Fitting a minibinder to an HNH nuclease domain

An oily protein surface poses a problem of shape. Nonpolar side chains gain from being hidden from water, but they have to fit, and any polar group buried with them needs a partner. The target here, a bacterial HNH nuclease domain-containing protein, presents phenylalanines, methionines and leucines among charged and polar neighbors.

The target sequence is: MFTKLRDYLVSWLPLWLRPRYILEQRQRAGAWRRVRAEHLAKHPECEVCGRTNNLTVHHVFPVSLAPELELVESNLMTLCDTPCHFMFGHFFNYHCYNKNVRKLAALFRREMRNHRRCAQHHRTTTD

The starting binder, a helical protein of 85 residues, is: QFFSSSSSKLSKRMKRTAEKEVKKIVKKKKEEGMSDEDFMKLMAKPFKALVKAAEKEGPDEEEMLEAIMEYMVIFFRSWNKAAYQ

This is the structural model for those sequences.
């Protein structure tokens, strides 16, 4: 990491702990990138609508509330960024989370299958 | 099938109100050339208001999820139509 003079001076105390702390943060970021990539490889479709593009990996319990679940596979679900991540993941507000996102996603898939023979959303996902 | 054969009073009201509000917003998006981002923001207002009103009736978790599902279906269908337009 290249440090501006201000950052170097601020980080000087306790100097010997800062390199290890920075390394630990980078190792966690690397672990998340790996876990995210593995999840997308195993689950390459939005769990709500089946889209295969513009995907993100959603934390069912957000890291701010459950940091111990950040890397846990059972706390991850693949959602398209728009609209399903916003809609189902966060209830139309990124300051909220939906604790029932899996249950609602399952109910939504069932509802759409029961009422549609031709997948309306399929056309959207081919864009 | 969706939950049980009988829809709750809350779910029916949620459906009627959501259809009305979503229809207004879709019309506005079509006529004014609104961005997808602005459309999403406008859709958040009716959802927040409807959930707040529903919570005052004291529904159990299953009743609330049923009502929310009605909104989700209406929004998703409207989103697909707006994305094609």
């Amino acid at each position: 990491m290249f440090t501006k003079l201000r950052d170097y001076l601020v980080s000087w105390l306790p100097l010997w702990l800062r390199p290890r702390y920075i390394l630990e943060q980078r190792q966690r970021a690397g672990a998340w990138r790996r876990v995210r990539a593995e999840h997308l490889a195993k689950h390459p479709e939005c769990e709500v609508c089946g889209r295969t593009n513009n995907l993100t990996v959603h934390h069912v319990f957000p890291v701010s509330l459950a940091p111990e679940l950040e890397l846990v596979e059972s706390n991850l679900m693949t959602l398209c960024d728009t609209p399903c991540h916003f809609m189902f993941g966060h209830f139309f507000n990124y300051h909220c989370y939906n604790k029932n996102v899996r249950k609602l996603a399952a109910l939504f898939r069932r509802e759409m299958r029961n009422h549609r023979r031709c997948a309306q959303h399929h056309r959207t996902t081919t864009d | 099938q969706f939950f049980s054969s009988s829809s709750s009073k809350l779910s029916k009201r949620m459906k009627r109100t959501a259809e009305k509000e979503v229809k207004k917003i879709v019309k506005k998006k079509k006529e004014e050339g609104m961005s997808d981002e602005d459309f999403m923001k406008l859709m958040a207002k009716p959802f927040k208001a409807l959930v707040k009103a529903a919570e005052k009736e004291g529904p159990d978790e299953e009743e609330m999820l049923e009502a929310i599902m009605e909104y989700m279906v209406i929004f998703f269908r409207s989103w697909n139509k707006a994305a094609y337009q």

Nothing here is measured in a lab, and every structure and outcome is a computed prediction. Each candidate changes the binder and is compared with the reference, the best design up to that point.

What does F2→Q + F76→Y do to the starting design? It ranks higher and becomes the reference. On the binder's third helix, Y76 adds a hydroxyl while touching the same target residues as before: C49, P83, M87 and F108. Position 2, on the first helix, only grazes the target in either form. The binder settles a little differently, but the contacts neither explain the gain nor assign it to one change.

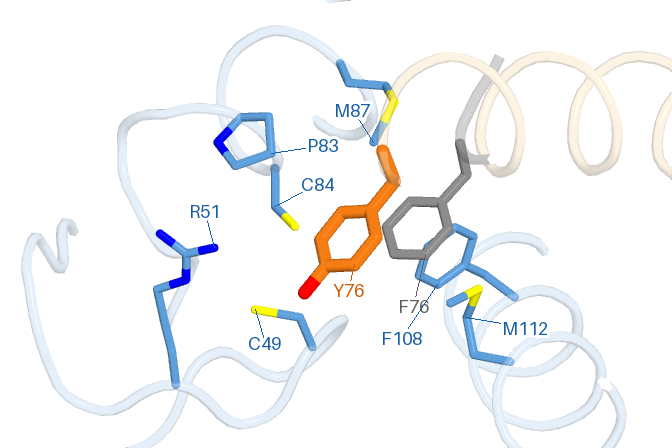
F76→Y near the target's C49, R51, P83, M87 and F108, with the old side chain gray, the new one orange and target residues blue. Dashes in these pictures mark polar contacts in a single prediction; only those that persist from model to model count as bonds in the text.

How does K41→W + V73→K fare? It ranks about level, so the reference stays. W41, on the second helix, reaches the target's F86 and Y94, where lysine had no steady partner. K73 keeps the target's F108, gives up M112 and forms a salt bridge with E111. The binder also moves, and gains and losses may cancel.

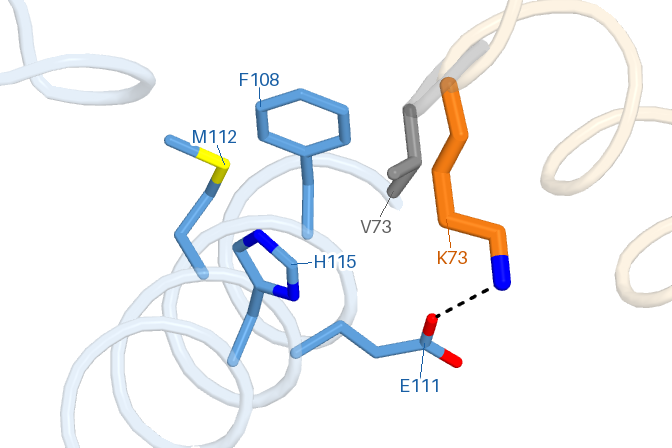
V73→K beside the target's F108, E111 and M112.

What about M40→L + E61→D? Predicted binding is stronger, and both changes are carried forward. L40 keeps the target's F86 but loses Y94, while D61 drops a faint contact with the target's N100. As the binder repositions, its M72 gains the target's F92 and L104. Better seating of this central methionine could be the benefit, though neither change is tested alone.

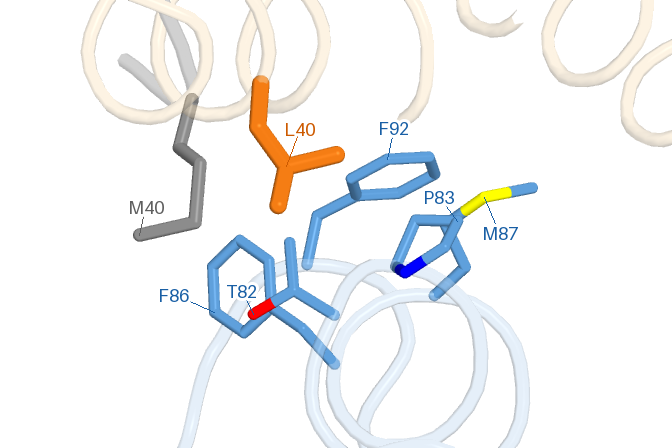
M40→L near the target's P83, F86 and M87, with the old binder laid onto the new pose.

Where does L65→F + R77→M land? It underperforms in silico. On the third helix, L65 lies against the target's N100 and K103, whereas F65 meets W16 and L107, and the binder's I68 comes away from the target's L104. M77 still reaches the target's H115 and adds M112, but has no charge. Either the bulkier ring or the missing arginine could be responsible.

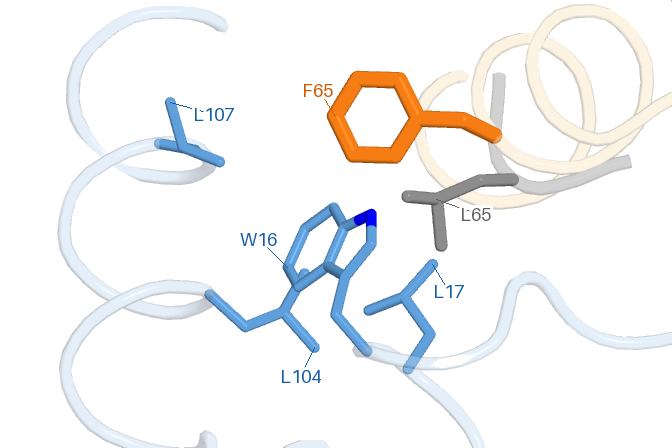
L65→F near the target's W16, L104 and L107, with the old binder laid onto the new pose.

What happens with M69→L alone? Predicted binding is essentially unchanged, and methionine stays. Leucine keeps the target's L107 and F108 and trades E111 for L104, while a few neighboring contacts lapse. This spot appears to accept either nonpolar shape.

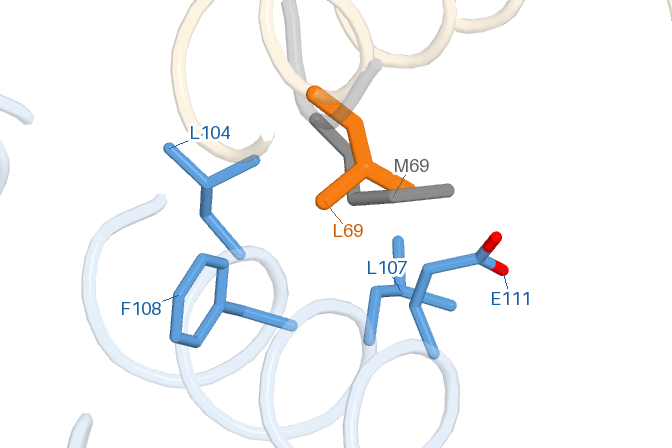
M69→L among the target's L104, L107, F108 and E111.

How does F47→W + Y76→F compare? It ranks far lower. On the second helix, F47 touches the target's F91 and F92, but the larger W47 retains only F92. F76 remains well surrounded, yet cannot make the hydrogen bond that Y76 forms with the target's R51 in this reference. Poorer ring fit and the lost hydroxyl are both plausible causes.

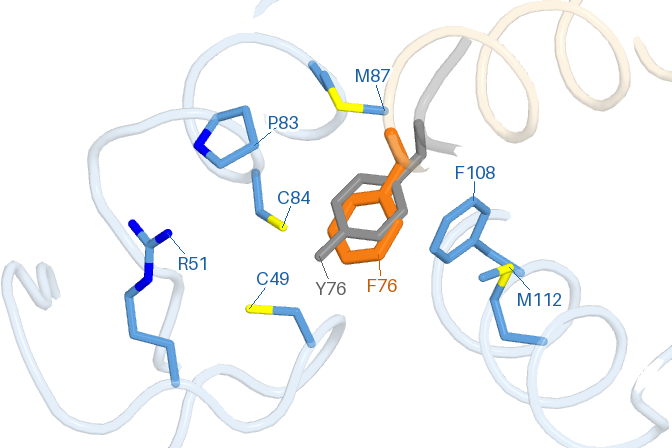
Y76→F among the target's C49, R51, P83 and F108.

What comes of M69→Q + R77→P? The pair is expected to hurt badly, and the binder can no longer be placed with confidence. Previously M69 met the target's L107, F108 and E111, and R77 met H115. Glutamine brings a polar amide to a largely oily spot, and proline lacks the backbone hydrogen that a helix needs, so either could be to blame.

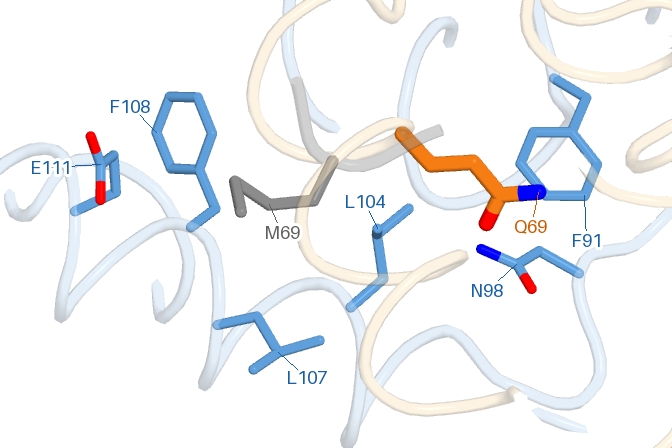
M69→Q near the target's L107, F108 and E111, with the variant laid onto the earlier design's pose.

And L40→K + R77→N? Predicted binding is weaker. K40 keeps the target's F86 and gains a hydrogen bond to Y94, but the short N77 loses the target's H115 and only brushes M112. The binder shifts, and its L65, I68 and M69 each lose a partner. A new hydrogen bond need not improve the whole interface.

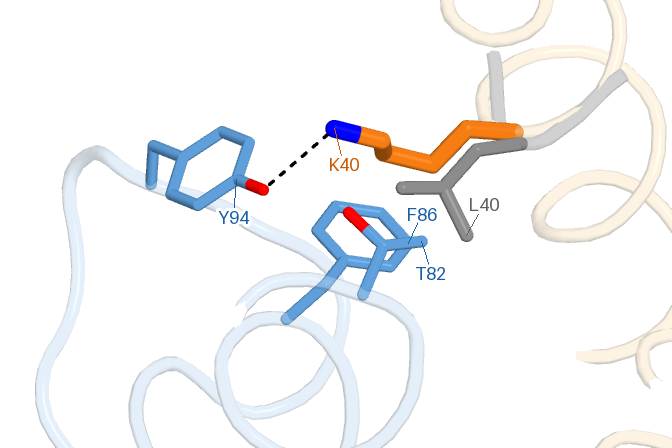
L40→K beside the target's F86 and Y94, with the old binder laid onto the new pose.

What is the effect of E37→M? This candidate outperforms the reference in silico and replaces it. The glutamate, on the second helix, had no lasting contact. Methionine rests against the target's F86, and the binder's K41 now touches that ring too. This change stands alone, so it earns the credit, probably because a flexible nonpolar chain covers an aromatic face better than a carboxylate does.

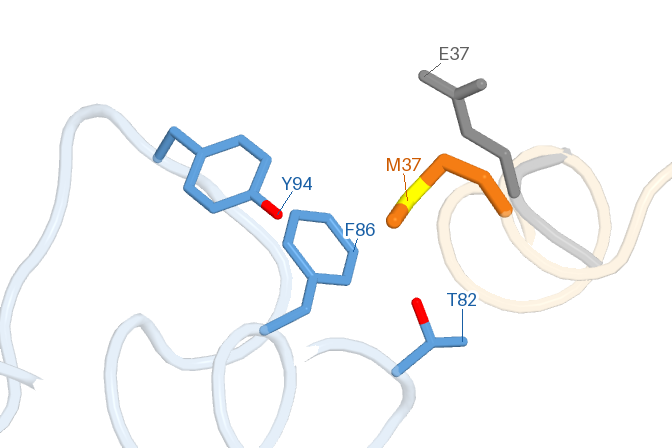
E37→M near the target's T82, F86 and Y94, with the old binder laid onto the new pose.

How does K81→E do? The ranking holds steady, and the change is not kept. Neither residue engages the target from this spot late in the third helix, which may be why reversing the charge matters so little.

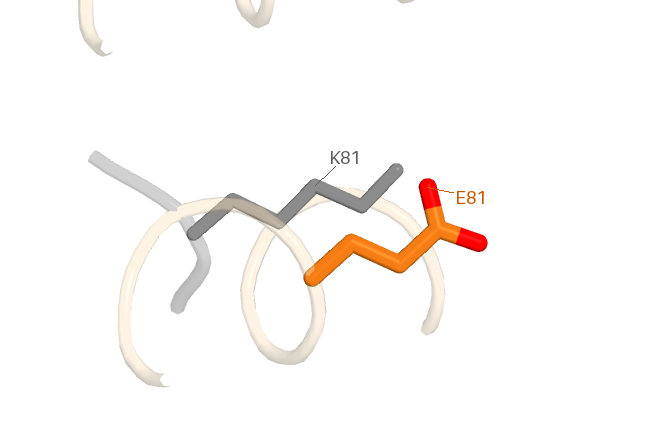
K81→E, with no target residue close enough to draw.

What about M69→A + K81→E? The candidate comes out about even with the reference. A69 keeps the target's L107 but loses F108 and E111, and E81 again touches nothing. Since K81→E is neutral alone, position 69 seems to need little bulk, despite lying in the interface.

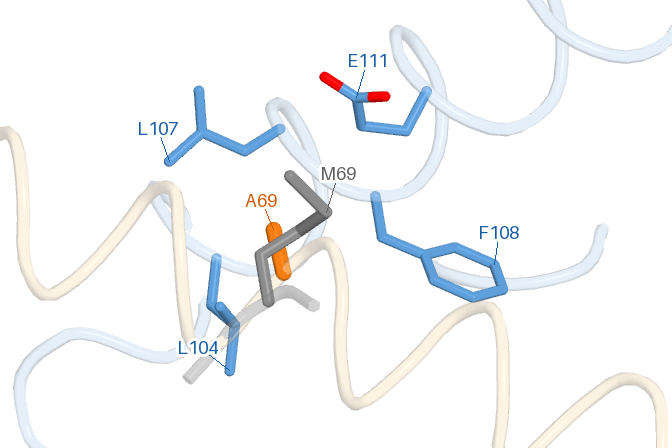
M69→A facing the target's L107, F108 and E111.

Where does D60→T + R77→H come out? It ranks lower. Position 60, in a binder loop, stays clear of the target either way. R77 lies along the target's H115 and hydrogen-bonds to it, whereas the shorter H77 touches M112 instead. Losing the arginine is the likelier cause, although an effect on the loop remains possible.

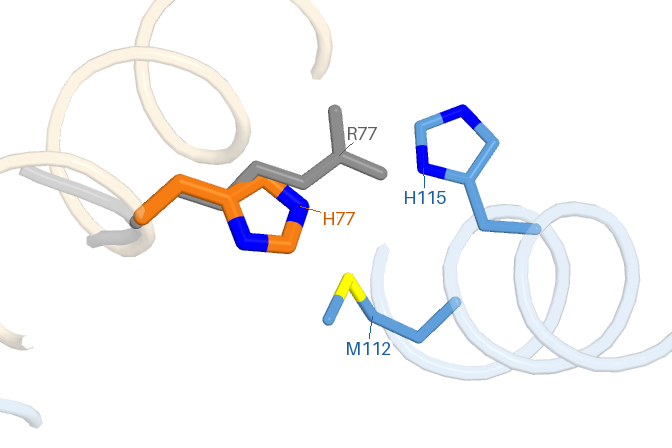
R77→H beside the target's M112 and H115.

What does N80→E do? It is expected neither to help nor to hurt, and is left behind. On the third helix, N80 just skims the target's R51. Glutamate could in principle pair with that arginine, but it makes no stable contact.

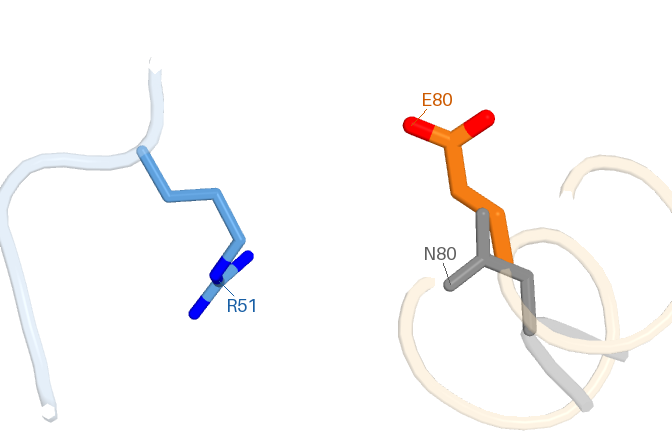
N80→E near the target's R51.

How does L40→F + M64→Q fare? Predicted binding is much weaker. L40 now sits against the target's P83, F86 and M87. F40 loses M87, and the binder's M37 and K41 both lose the target's F86, suggesting that the ring crowds its neighbors. Position 64 has no steady target contact in either form, but glutamine there could affect the binder's own fold.

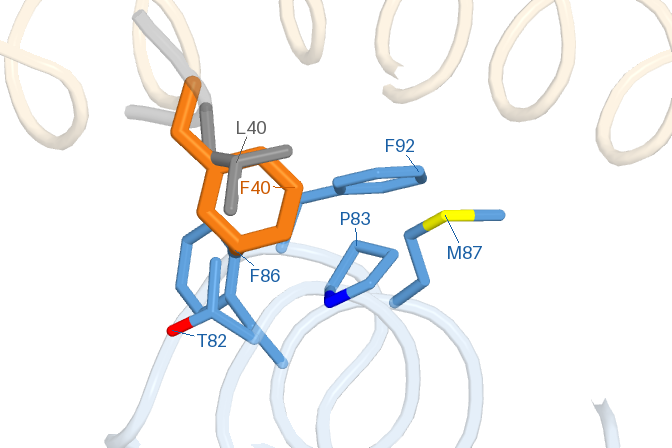
L40→F among the target's P83, F86 and M87.

What happens with A44→G + K81→E? There is no real difference in rank, and the reference stands. Alanine and glycine on the second helix both make only glancing contact with the target's F92, which the binder's Y71 now also reaches. With E81 still disengaged, the alanine's methyl group appears dispensable.

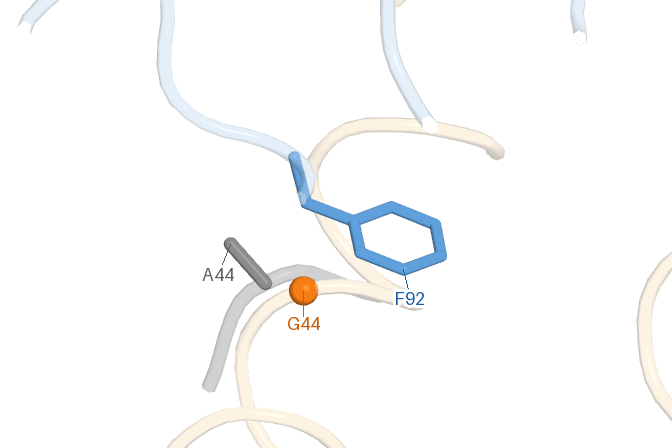
A44→G beside the target's F92.

And F47→Y + I68→A? This pair underperforms severely in silico, yielding no reliable model of the complex. In the reference, F47 meets the target's F91 and F92, and I68 meets L104. Tyrosine may push a hydroxyl into oily surroundings, while alanine may leave a cavity. Their effects cannot be separated.

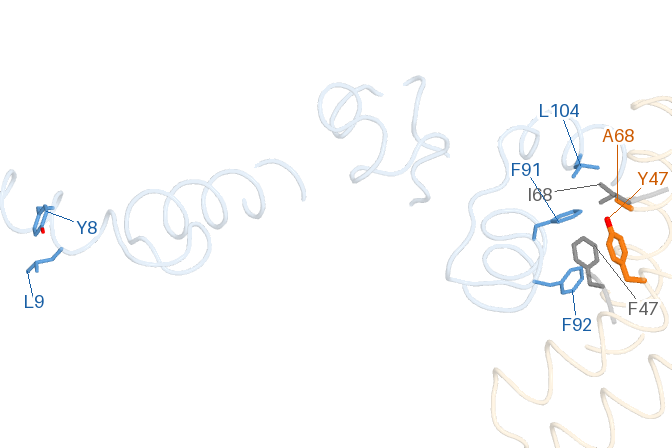
F47→Y + I68→A near the target's F91, F92 and L104.

What comes of D36→W + M72→G? The ranking falls a long way, and the binder's placement becomes uncertain. D36 hardly reached the target's T82, but M72 nestled among the target's M87, F88, F91, F92 and L104. Glycine removes that central side chain and favors helices poorly. It is the leading suspect, though the bulky tryptophan may contribute.

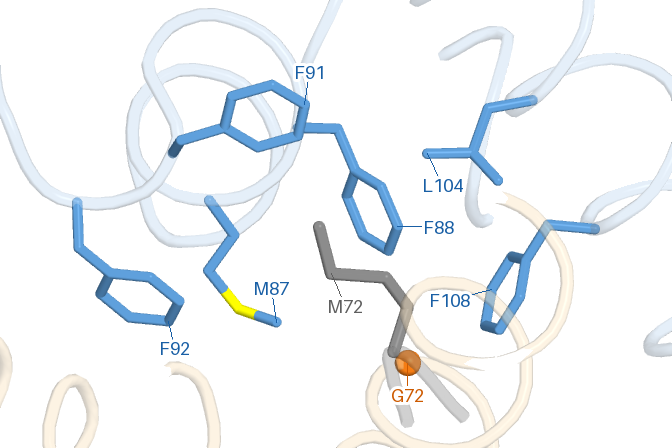
M72→G amid the target's M87, F88, F91, F92 and L104.

How does D61→E + I68→V compare? The combination is expected to hurt. E61 restores the starting design's hydrogen bond to the target's N100, and V68 still touches the target's L104, while the binder's K41 loses F86. Valine may fill its space less well, but the contacts offer no clear explanation.

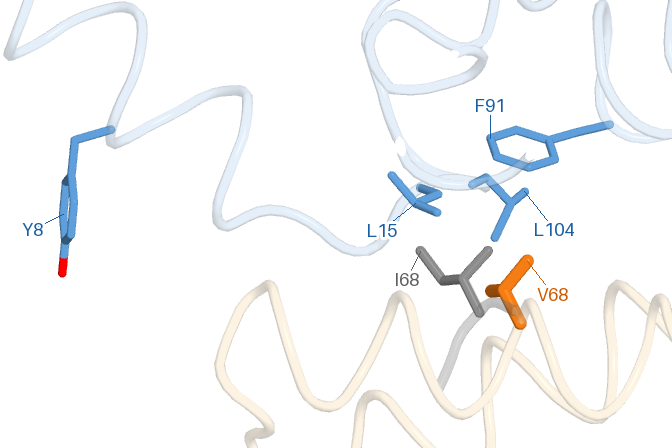
I68→V near the target's F91 and L104.

What is the effect of F3→M + L65→P? Predicted binding is far weaker. Position 3 stays off the target in both forms. L65 spans the target's N100, K103, L104 and L107, whereas P65 keeps only K103 and picks up Y8. The binder's M72 also loses the target's L104. Proline probably both removes useful surface and distorts the third helix.

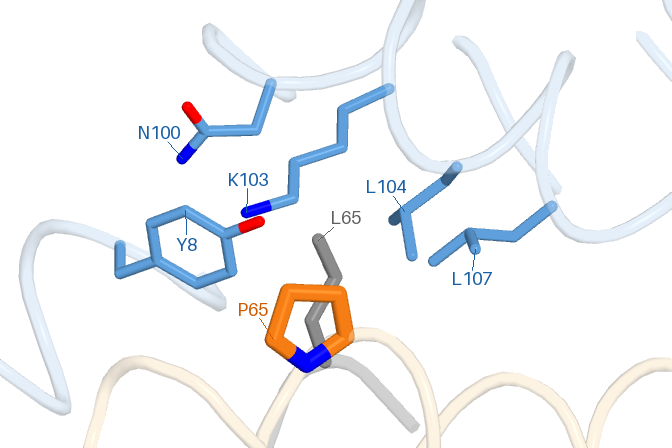
L65→P near the target's Y8, N100, K103, L104 and L107.

The best design overall is the candidate that introduced E37→M, and it carries F2→Q + E37→M + M40→L + E61→D + F76→Y. It ranks far higher than the start, with a confidently predicted interface.

Its sequence is: QQFSSSSSKLSKRMKRTAEKEVKKIVKKKKEEGMSDMDFLKLMAKPFKALVKAAEKEGPDDEEMLEAIMEYMVIFYRSWNKAAYQ

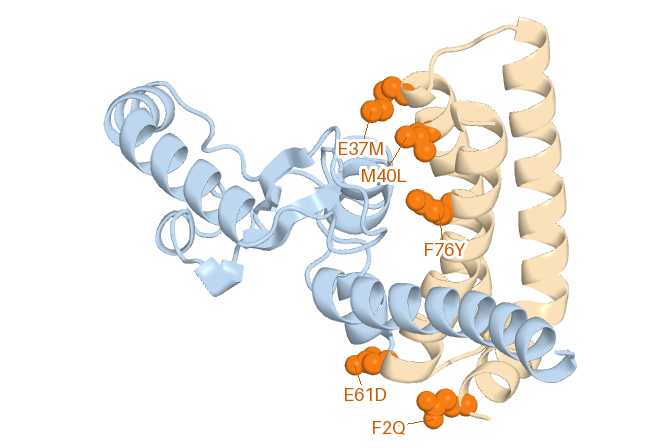
The whole final complex, with the target pale blue, the binder pale orange and side chains that differ from the start as orange spheres.

For this target, the predictions favor a continuous nonpolar face across the binder's second and third helices. At its center, M72 reaches into the target's aromatic cluster, with F47 and F75 alongside at F92. Binder residues L65 and I68 cover the target's L104, and M37 and L40 cover its F86. Methionine at 37 has the clearest support, since the other favored changes came in pairs.

Toward the edge, the predictions favor rings and long polar side chains. The binder's Y76 and W79 lie against the target's P83, its E66 pairs with the target's R110, and its R77 hydrogen-bonds to the target's H115. Every candidate that replaces R77 ranks lower, though always with a second change. Binder positions 44, 69, 80 and 81 tolerate some variation without a predicted gain.

With the same caution about paired changes, the predictions argue against larger rings at binder positions 40, 47 and 65, smaller side chains at 68 and 72, and proline in the third helix. They favor nonpolar side chains sized to the space available, with polar contacts that leave that fit undisturbed.